The target is the RCK N-terminal domain of CASTOR, a probable ion channel from rice: PERILFCGWRRDMEDMIMVLDAFLAPGSELWMFNDVPEMDRERKLIDGGLDFSRLENITLVHREGNAVIRRHLESLPLESFDSILILADESVEDSAIQADSRSLATLLLIRDIQAKRLPFREAMVSHVTRGSFCEGSWIGEMQQASDKSVIISEILDPRTKNLLSVSKISDYVL

The starting design is a 64-residue minibinder: GESPKEIEERNRRIIEEILLKIENMEPTLEALEAIVAEIKSSKLTSRQKMALVKYALIAYRQKR

The two are predicted to dock like this:
């Protein structure tokens, strides 16, 4: 079983949940961290067609907060997740620059908090990706992936990828 | 058995094939389900499978 964190809320969340349920082992957890109130989340998922009785493998864990506010992220057991996905939140999905800025801030905050909680050399591996594949080096990193957890962030603007490539953050893919 | 290099080459080919399918996937739940099922049944490592699934979810979202 795996413990997965999703940061952000977007359309078709119900589809992603159903697919992830089919993929993950029984007893897995999907933590959903965003600023959508929990009552609204249940309504949105039902309206999108999610049948909670058909979730066989995962347990949904709702957390409310703002992913670009450090103390909100600190309320999560960030070092315990096997995988983290940062989504372009629907509140900013129409502005690629705002979405990417927010996603990058969340990514950097999570990495900093994890580093301060896990000072050992088993640092977390980060990935940043777009919907399209751009480079063969990402394939190589995936082939050599370790047991370390992976953070993947959705990036909408290819210019954000260029900015990230000049930094020393080597474990993300646009 | 197989050498580590042979396993690496096989896995690279599998990843490349799946990434191409994700790129060309129709924006339907059925297409997403099919790709994720293929990932799940593959001989890739669990870490590789999870990375591909996350990528598929992002691609699905961006196509819609």
């Amino acid at each position: 079983p795996e413990r997965i964190l999703f940061c952000g809320w977007r359309r078709d969340m119900e589809d992603m949940i159903m697919v992830l349920d089919a993929f993950l082992a029984p007893g897995s957890e999907l933590w959903m961290f965003n600023d959508v109130p929990e009552m609204d989340r249940e309504r949105k998922l039902i309206d999108g067609g999610l049948d909670f009785s058909r979730l066989e493998n995962i347990t949904l864990v709702h957390r409310e907060g703002n992913a670009v506010i450090r103390r909100h992220l600190e309320s999560l057991p960030l070092e315990s997740f096997d995988s983290i996905l940062i989504l372009a939140d629907e509140s900013v999905e129409d502005s690629a620059i705002q979405a990417d800025s927010r996603s990058l801030a969340t990514l950097l905050l999570i990495r900093d908090i994890q580093a301060k909680r896990l000072p050992f050399r088993e640092a977390m591996v980060s990935h940043v990706t777009r919907g399209s594949f751009c480079e063969g080096s990402w394939i190589g990193e995936m082939q050599q992936a370790s047991d370390k957890s992976v953070i993947i962030s959705e990036i909408l603007d290819p210019r954000t990828k260029n900015l990230l490539s000049v930094s020393k953050i080597s474990d993300y893919v646009l | 058995g197989e050498s580590p290099k042979e396993i690496e080459e096989r896995n690279r080919r599998i990843i490349e094939e799946i990434l191409l399918k994700i790129e060309n996937m129709e924006p339907t739940l059925e297409a997403l389900e099919a790709i994720v099922a293929e990932i799940k049944s593959s001989k890739l490592t669990s870490r590789q499978k999870m990375a591909l699934v996350k990528y598929a979810l992002i691609a699905y979202r961006q196509k819609r």

The binder has three helices. The first lies against target Trp138 and Ile139, the second against target Val19 and Phe23, and the third crosses target strands carrying Ser83, Leu85, Ile152 and Glu154. Every structure and binding outcome here is a computational prediction, not a measurement.

Each trial makes one or more swaps in the running best, and only swaps that come out ahead are carried forward. Swapped residues belong to the binder, and the partners they touch belong to the target.

## Trial 1: Gln48Tyr

Q: Gln48, on helix 3, rests against target Met142 and Gln143. How does tyrosine compare?

A: It comes out behind in the prediction. Tyr48 adds hydrogen bonds to Ile139 and Gln143, but binder Lys54 loses Leu85 and binder Gln62 loses Glu154. Fitting the ring may disturb the rest of the helix.

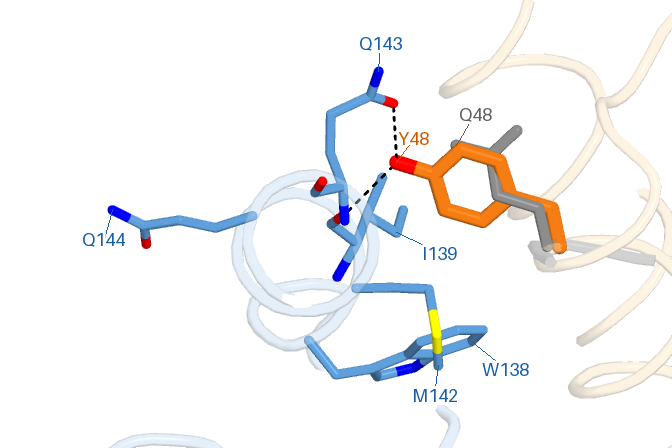
Gln48Tyr beside Ile139, Met142 and Gln143, with the old side chain gray, the new one orange and target residues blue. In every panel, a dashed line is a polar contact in that particular model; some don't hold up in repeat predictions, and the text doesn't count them.

## Trial 2: Lys54Arg

Q: Lys54, on helix 3, touches target Leu85 and Ile152 and hydrogen-bonds to Ser83 and the Val150 backbone. What does arginine do?

A: The prediction is about level. Arg54 reaches the same hydrophobic residues and bonds to the Ile84 and Val150 backbones, so one long cation seems to substitute for another.

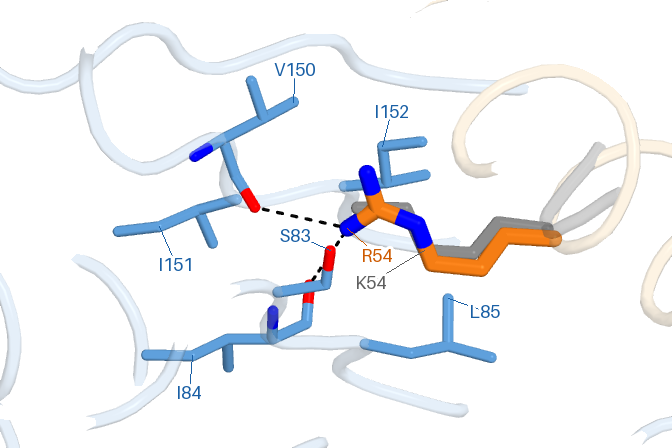
Lys54Arg among target Ser83, Leu85, Val150 and Ile152.

## Trial 3: Leu32Val

Q: Leu32, on helix 2, leans on target Val19. What happens with the shorter valine?

A: Little changes. Val32 only grazes Val19, suggesting that close packing here is dispensable.

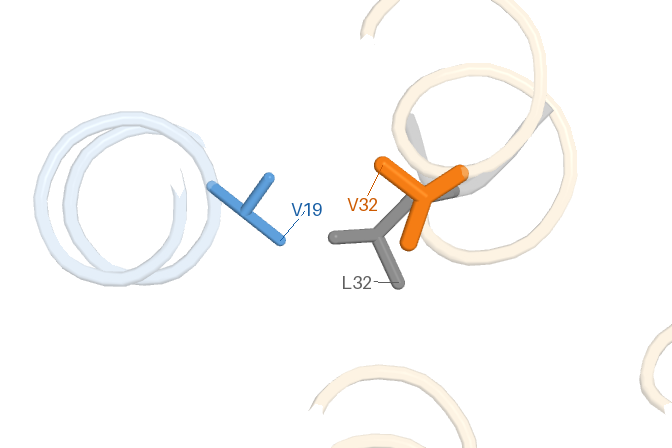
Leu32Val next to target Val19.

## Trial 4: Tyr60Asn

Q: Late in helix 3, Tyr60 lies against target Asp15 and hydrogen-bonds to it. How does asparagine fare?

A: It comes out about even. Asn60 has no lasting target contact, so the tyrosine's bond probably contributes little.

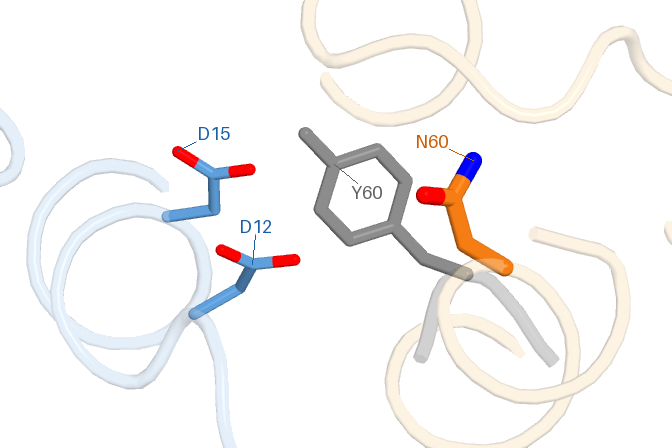
Tyr60Asn near target Asp12 and Asp15.

## Trial 5: Lys54Phe

Q: Lys54 still lies over target Leu85 and Ile152, bonding to Ser83 and Val150. What about phenylalanine?

A: This swap comes out ahead in the prediction and becomes the running best. Phe54 gives up the hydrogen bonds and nestles among Ile4, Phe6, Ser83, Ile84, Leu85 and Ile152. This largely hydrophobic pocket likely suits a nonpolar ring better than a charge, which is costly to remove from water.

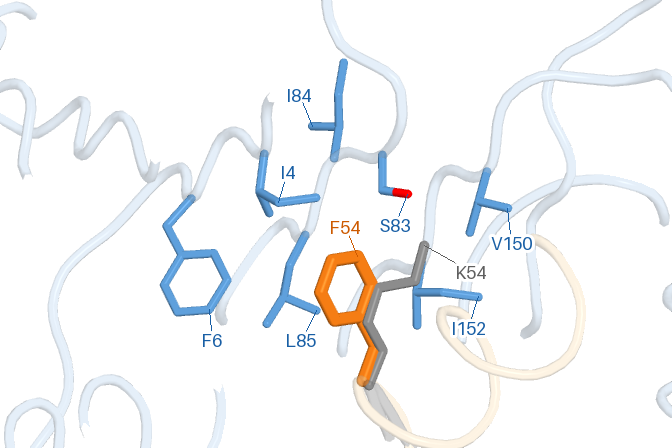
Lys54Phe among target Ile4, Phe6, Leu85 and Ile152.

## Trial 6: Leu19Lys

Q: Leu19, on helix 1, touches target Trp138 and Ile139 in the starting design but has no regular partner in the running best. Does lysine change anything?

A: The two designs finish about level. Lys19 also finds no regular partner, which may be why its charge is tolerated.

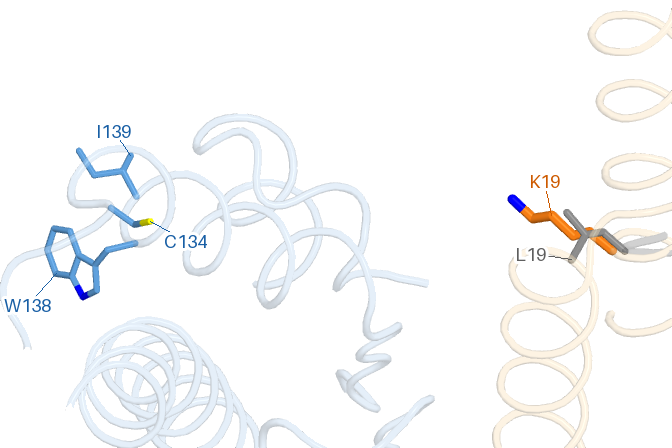
Leu19Lys with target Cys134, Trp138 and Ile139.

## Trial 7: Ala51Lys + Lys63His

Q: On helix 3, Ala51 just brushes target Val150 and Ile152, while Lys63 has no settled contact. What comes of lysine and histidine, respectively?

A: The prediction hardly moves. Lys51 reaches Val150 and Lys168, and His63 stays free. The binder shifts and its Phe54 loses Phe6, so gains and losses may cancel.

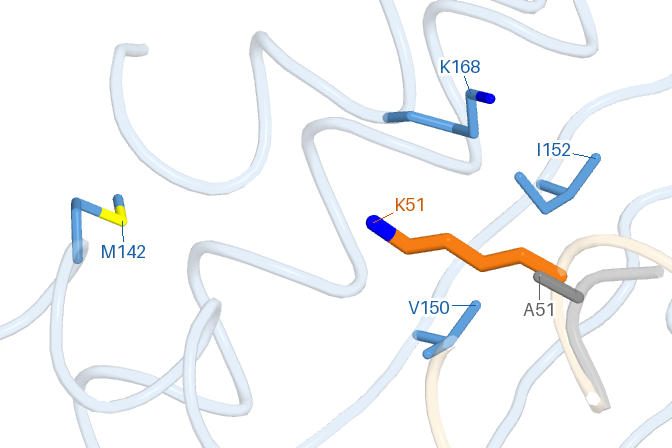
Ala51Lys near target Val150, Ile152 and Lys168.

## Trial 8: Arg47Tyr

Q: Early in helix 3, Arg47 lies along a target loop, bonding to the Ser146 and Lys148 backbones. How does tyrosine do?

A: It roughly ties with the running best. Tyr47 loses those bonds but spreads across Met124, Met142 and the loop, perhaps compensating through packing.

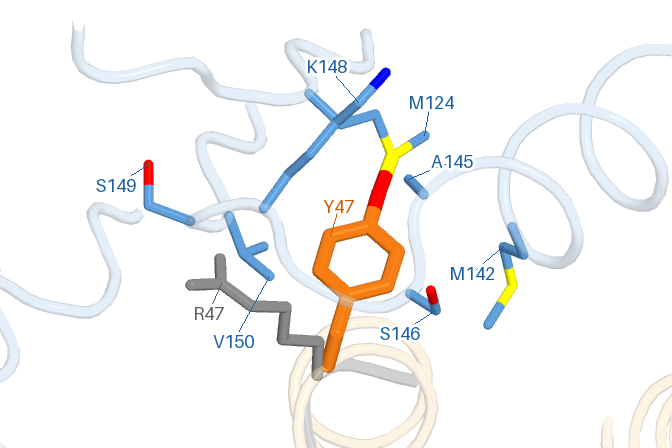
Arg47Tyr with target Met124, Met142, Ser146 and Lys148.

## Trial 9: Arg47Lys

Q: Besides bonding to that loop, Arg47 presses against target Ser146, Asp147, Lys148 and Val150. What if it becomes lysine?

A: Lysine comes out ahead in the prediction and joins Phe54 in the running best. It keeps the backbone bonds with less packing, while binder Gln48 gains a bond to the Ile139 backbone. The slimmer cation may let its neighbors settle.

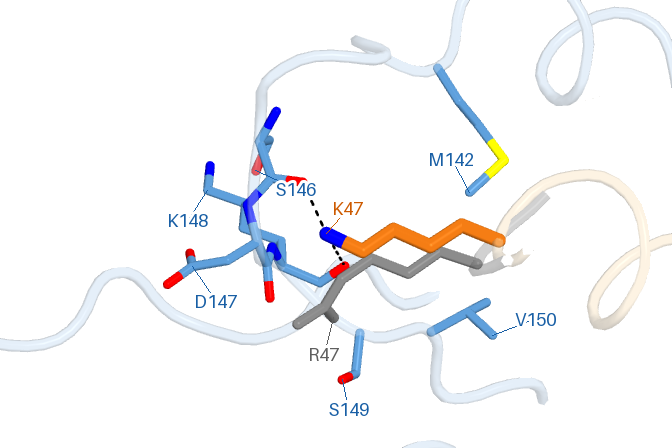
Arg47Lys beside target Ser146, Asp147 and Lys148.

## Trial 10: Ser46Arg

Q: Ser46, on helix 3, makes no consistent target contact. What does a long arginine do here?

A: The result is about even. Arg46 forms a salt bridge with Glu2 and touches Phe23, but binder Lys47 and Tyr55 lose backbone bonds to the target, possibly offsetting the gain.

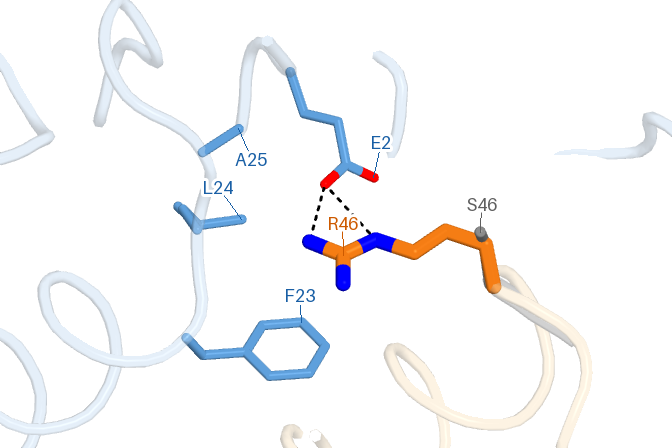
Ser46Arg near target Glu2 and Phe23.

## Trial 11: Phe54His

Q: Phe54 occupies the pocket lined by target Ile4, Phe6, Leu85 and Ile152. How does histidine's ring compare?

A: The prediction puts it slightly behind. His54 bonds to Ser83 but loses Ile4, Phe6 and Ile84, and the binder shifts. A smaller, more polar ring probably fills this pocket less well.

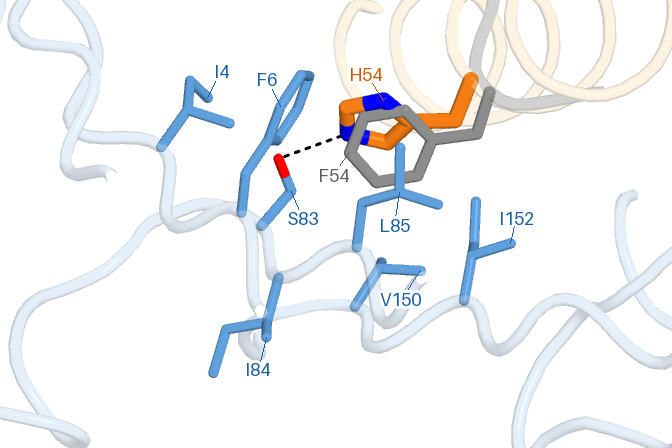
Phe54His among target Ile4, Phe6, Ser83 and Leu85.

## Trial 12: Leu20Ile + Lys47Arg

Q: Leu20, on helix 1, touches target Phe133, and Lys47 bonds to the Ser146 and Lys148 backbones. What happens with isoleucine at 20 and arginine back at 47?

A: Together they come out about level. Ile20 keeps Phe133, and Arg47 adds bonds to the Met142 and Ala145 backbones. Neither swap is isolated here, but lysine's earlier advantage may depend on context.

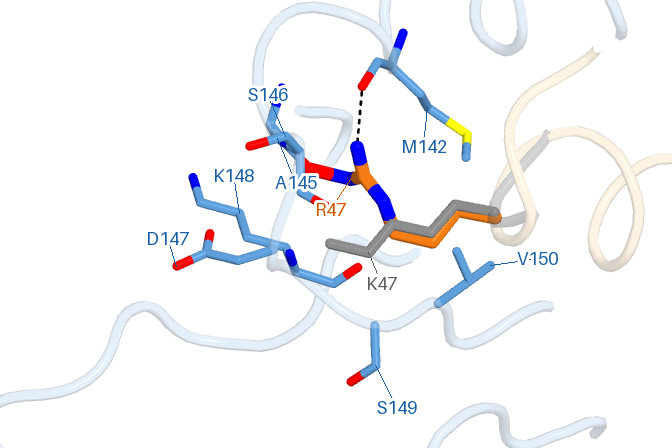
Lys47Arg with target Met142, Ala145, Ser146 and Lys148.

## Trial 13: Ile58Lys

Q: Ile58, on helix 3, sits against target Leu85, Arg130, Gly131 and Glu154. How does lysine fare?

A: It falls behind in the prediction. Lys58 bonds to the Ile155 and Leu174 backbones but leaves Leu85 and approaches target Lys161. Lost hydrophobic packing and charge repulsion are both plausible causes.

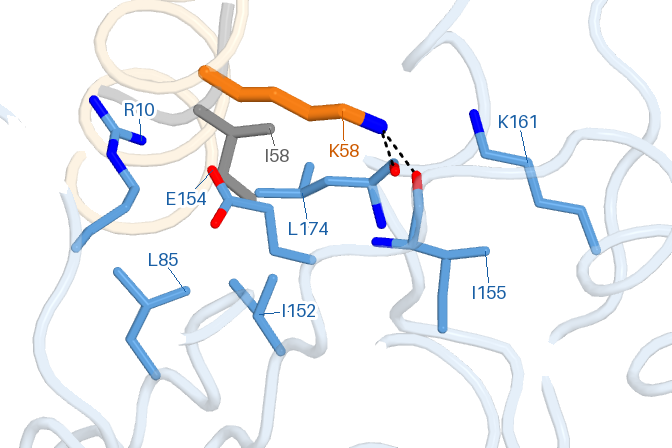
Ile58Lys near target Leu85, Glu154, Lys161 and Leu174.

## Trial 14: Tyr55Ile

Q: Tyr55, on helix 3, covers a broad patch including target Trp138, Ile139 and Ile152, bonding to Trp138 and the Glu135 backbone. What does isoleucine do?

A: The prediction stays about the same. Ile55 touches only Phe133, and the contacts do not explain why losing so much costs so little.

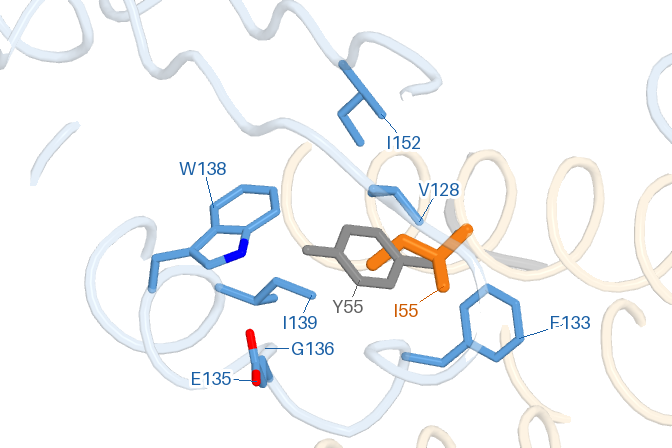
Tyr55Ile with target Phe133, Glu135, Trp138 and Ile139.

## Trial 15: Gln48Glu + Tyr55Lys

Q: Gln48 touches target Ile139 and Met142, and Tyr55 covers the Trp138 patch. What if they become glutamate and lysine?

A: The pair comes out behind in the prediction. Glu48 turns to Gln143, Lys55 meets Trp138 and Val173, and binder Ala51 and Leu52 lose Ile139. Charges may suit this hydrophobic surface poorly, though neither swap can be blamed alone.

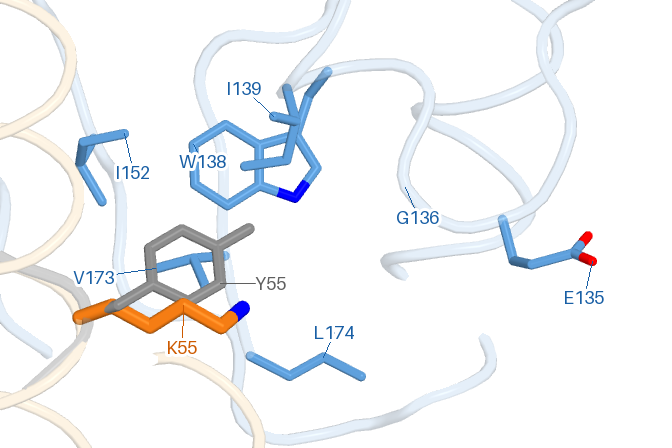
Tyr55Lys near target Trp138, Ile139 and Val173.

## Trial 16: Glu23Gln

Q: Glu23, on helix 1, touches target Phe133 and bonds to its backbone. Does neutral glutamine behave differently?

A: It finishes about level. Gln23 keeps the same contacts, so the charge appears unnecessary.

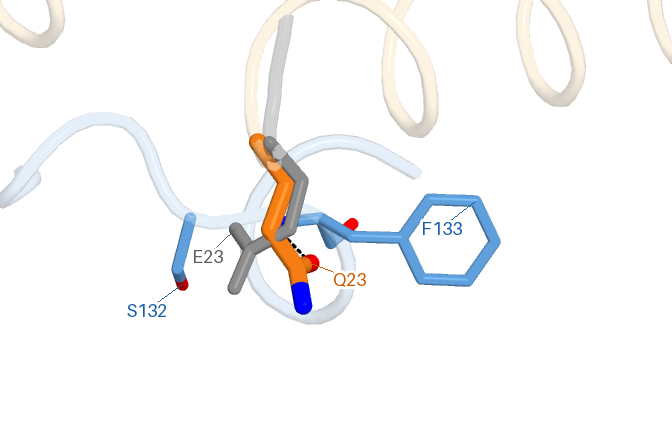
Glu23Gln beside target Ser132 and Phe133.

## Trial 17: Leu20Met + Lys40Phe

Q: Leu20 touches target Phe133, while Lys40, on helix 2, lies against target Phe23 and bonds to the Ala22 backbone. How do methionine and phenylalanine compare?

A: In the prediction, this design comes out behind. Met20 loses Phe133, Phe40 touches Phe23 and Leu24 without the backbone bond, and the binder moves. Either loss could be responsible.

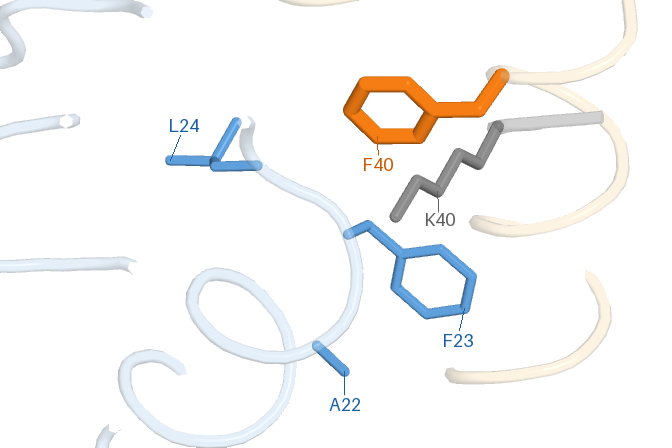
Lys40Phe with target Ala22, Phe23 and Leu24.

## Trial 18: Gln48Met

Q: Gln48 rests on target Ile139 and Met142, bonding to the Ile139 backbone. What about methionine?

A: It is roughly a tie. Met48 lies against Met142 and Gln143 without that bond. A flexible, neutral chain of similar size may fit more easily than the earlier tyrosine.

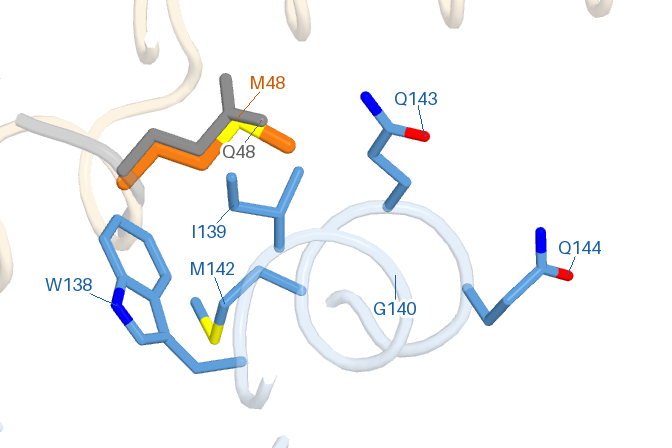
Gln48Met near target Ile139, Met142 and Gln143.

## Trial 19: Val53Leu + Arg61Ala

Q: On helix 3, Val53 touches target Phe23, and Arg61 sits close to target Arg10 and Arg11. What comes of leucine and alanine?

A: They come out slightly ahead in the prediction and are kept. Leu53 stays on Phe23, now joined by binder Ile39, while Ala61 touches Arg10 without bringing a like charge. Snugger packing, reduced repulsion or both could account for the gain.

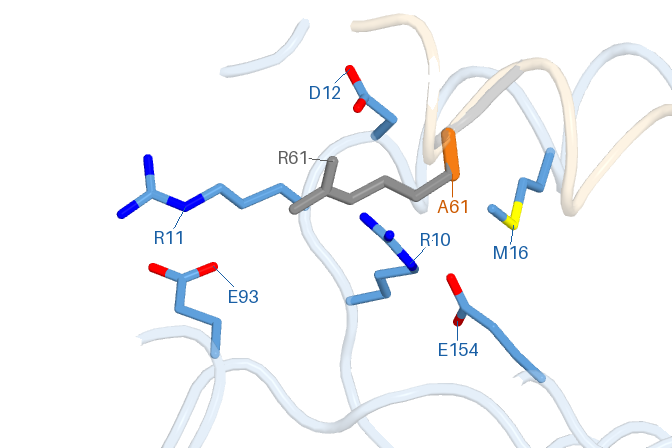
Arg61Ala near target Arg10, Arg11 and Glu154.

## What this target wants

The overall best carries Arg47Lys + Val53Leu + Lys54Phe + Arg61Ala. It comes out far ahead of the start in the prediction, with a confidently modelled interface.

Its sequence is: GESPKEIEERNRRIIEEILLKIENMEPTLEALEAIVAEIKSSKLTSKQKMALLFYALIAYAQKR

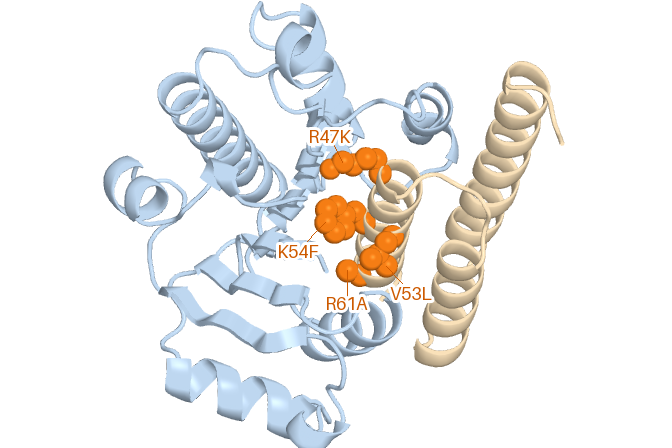
The final complex, with the target pale blue, the binder pale orange and side chains that differ from the start as orange spheres.

The predictions favor an interface centered on helix 3, with a nonpolar aromatic ring at binder position 54 filling the pocket of target Ile4, Phe6, Leu85 and Ile152. Nearby, they favor hydrophobic Ile58 over lysine and a flexible, neutral residue at 48. Lysine at 47 suits the target's loop backbone, though its edge over arginine may depend on context. Leucine at 53 with alanine at 61 adds a little.

Around this center, binder Val36, Ile39, Met50, Leu53 and Leu57 cover the target helix bearing Val19 and Phe23. The predictions also support keeping leucine or isoleucine at 20 and lysine at 40, although these are tested only in paired swaps. Position 55 accepts tyrosine or isoleucine, and positions 19, 23, 32, 46 and 60 tolerate the alternatives tried.

The predictions disfavor charged or polar side chains at 54, tyrosine at 48, and charges at 48 and 55 together. They also suggest caution with positive charge near target Lys161, Arg10 and Arg11. Extra hydrogen bonds or salt bridges alone are a poor guide to predicted binding here: the swap to Phe54 gives up hydrogen bonds and still comes out ahead.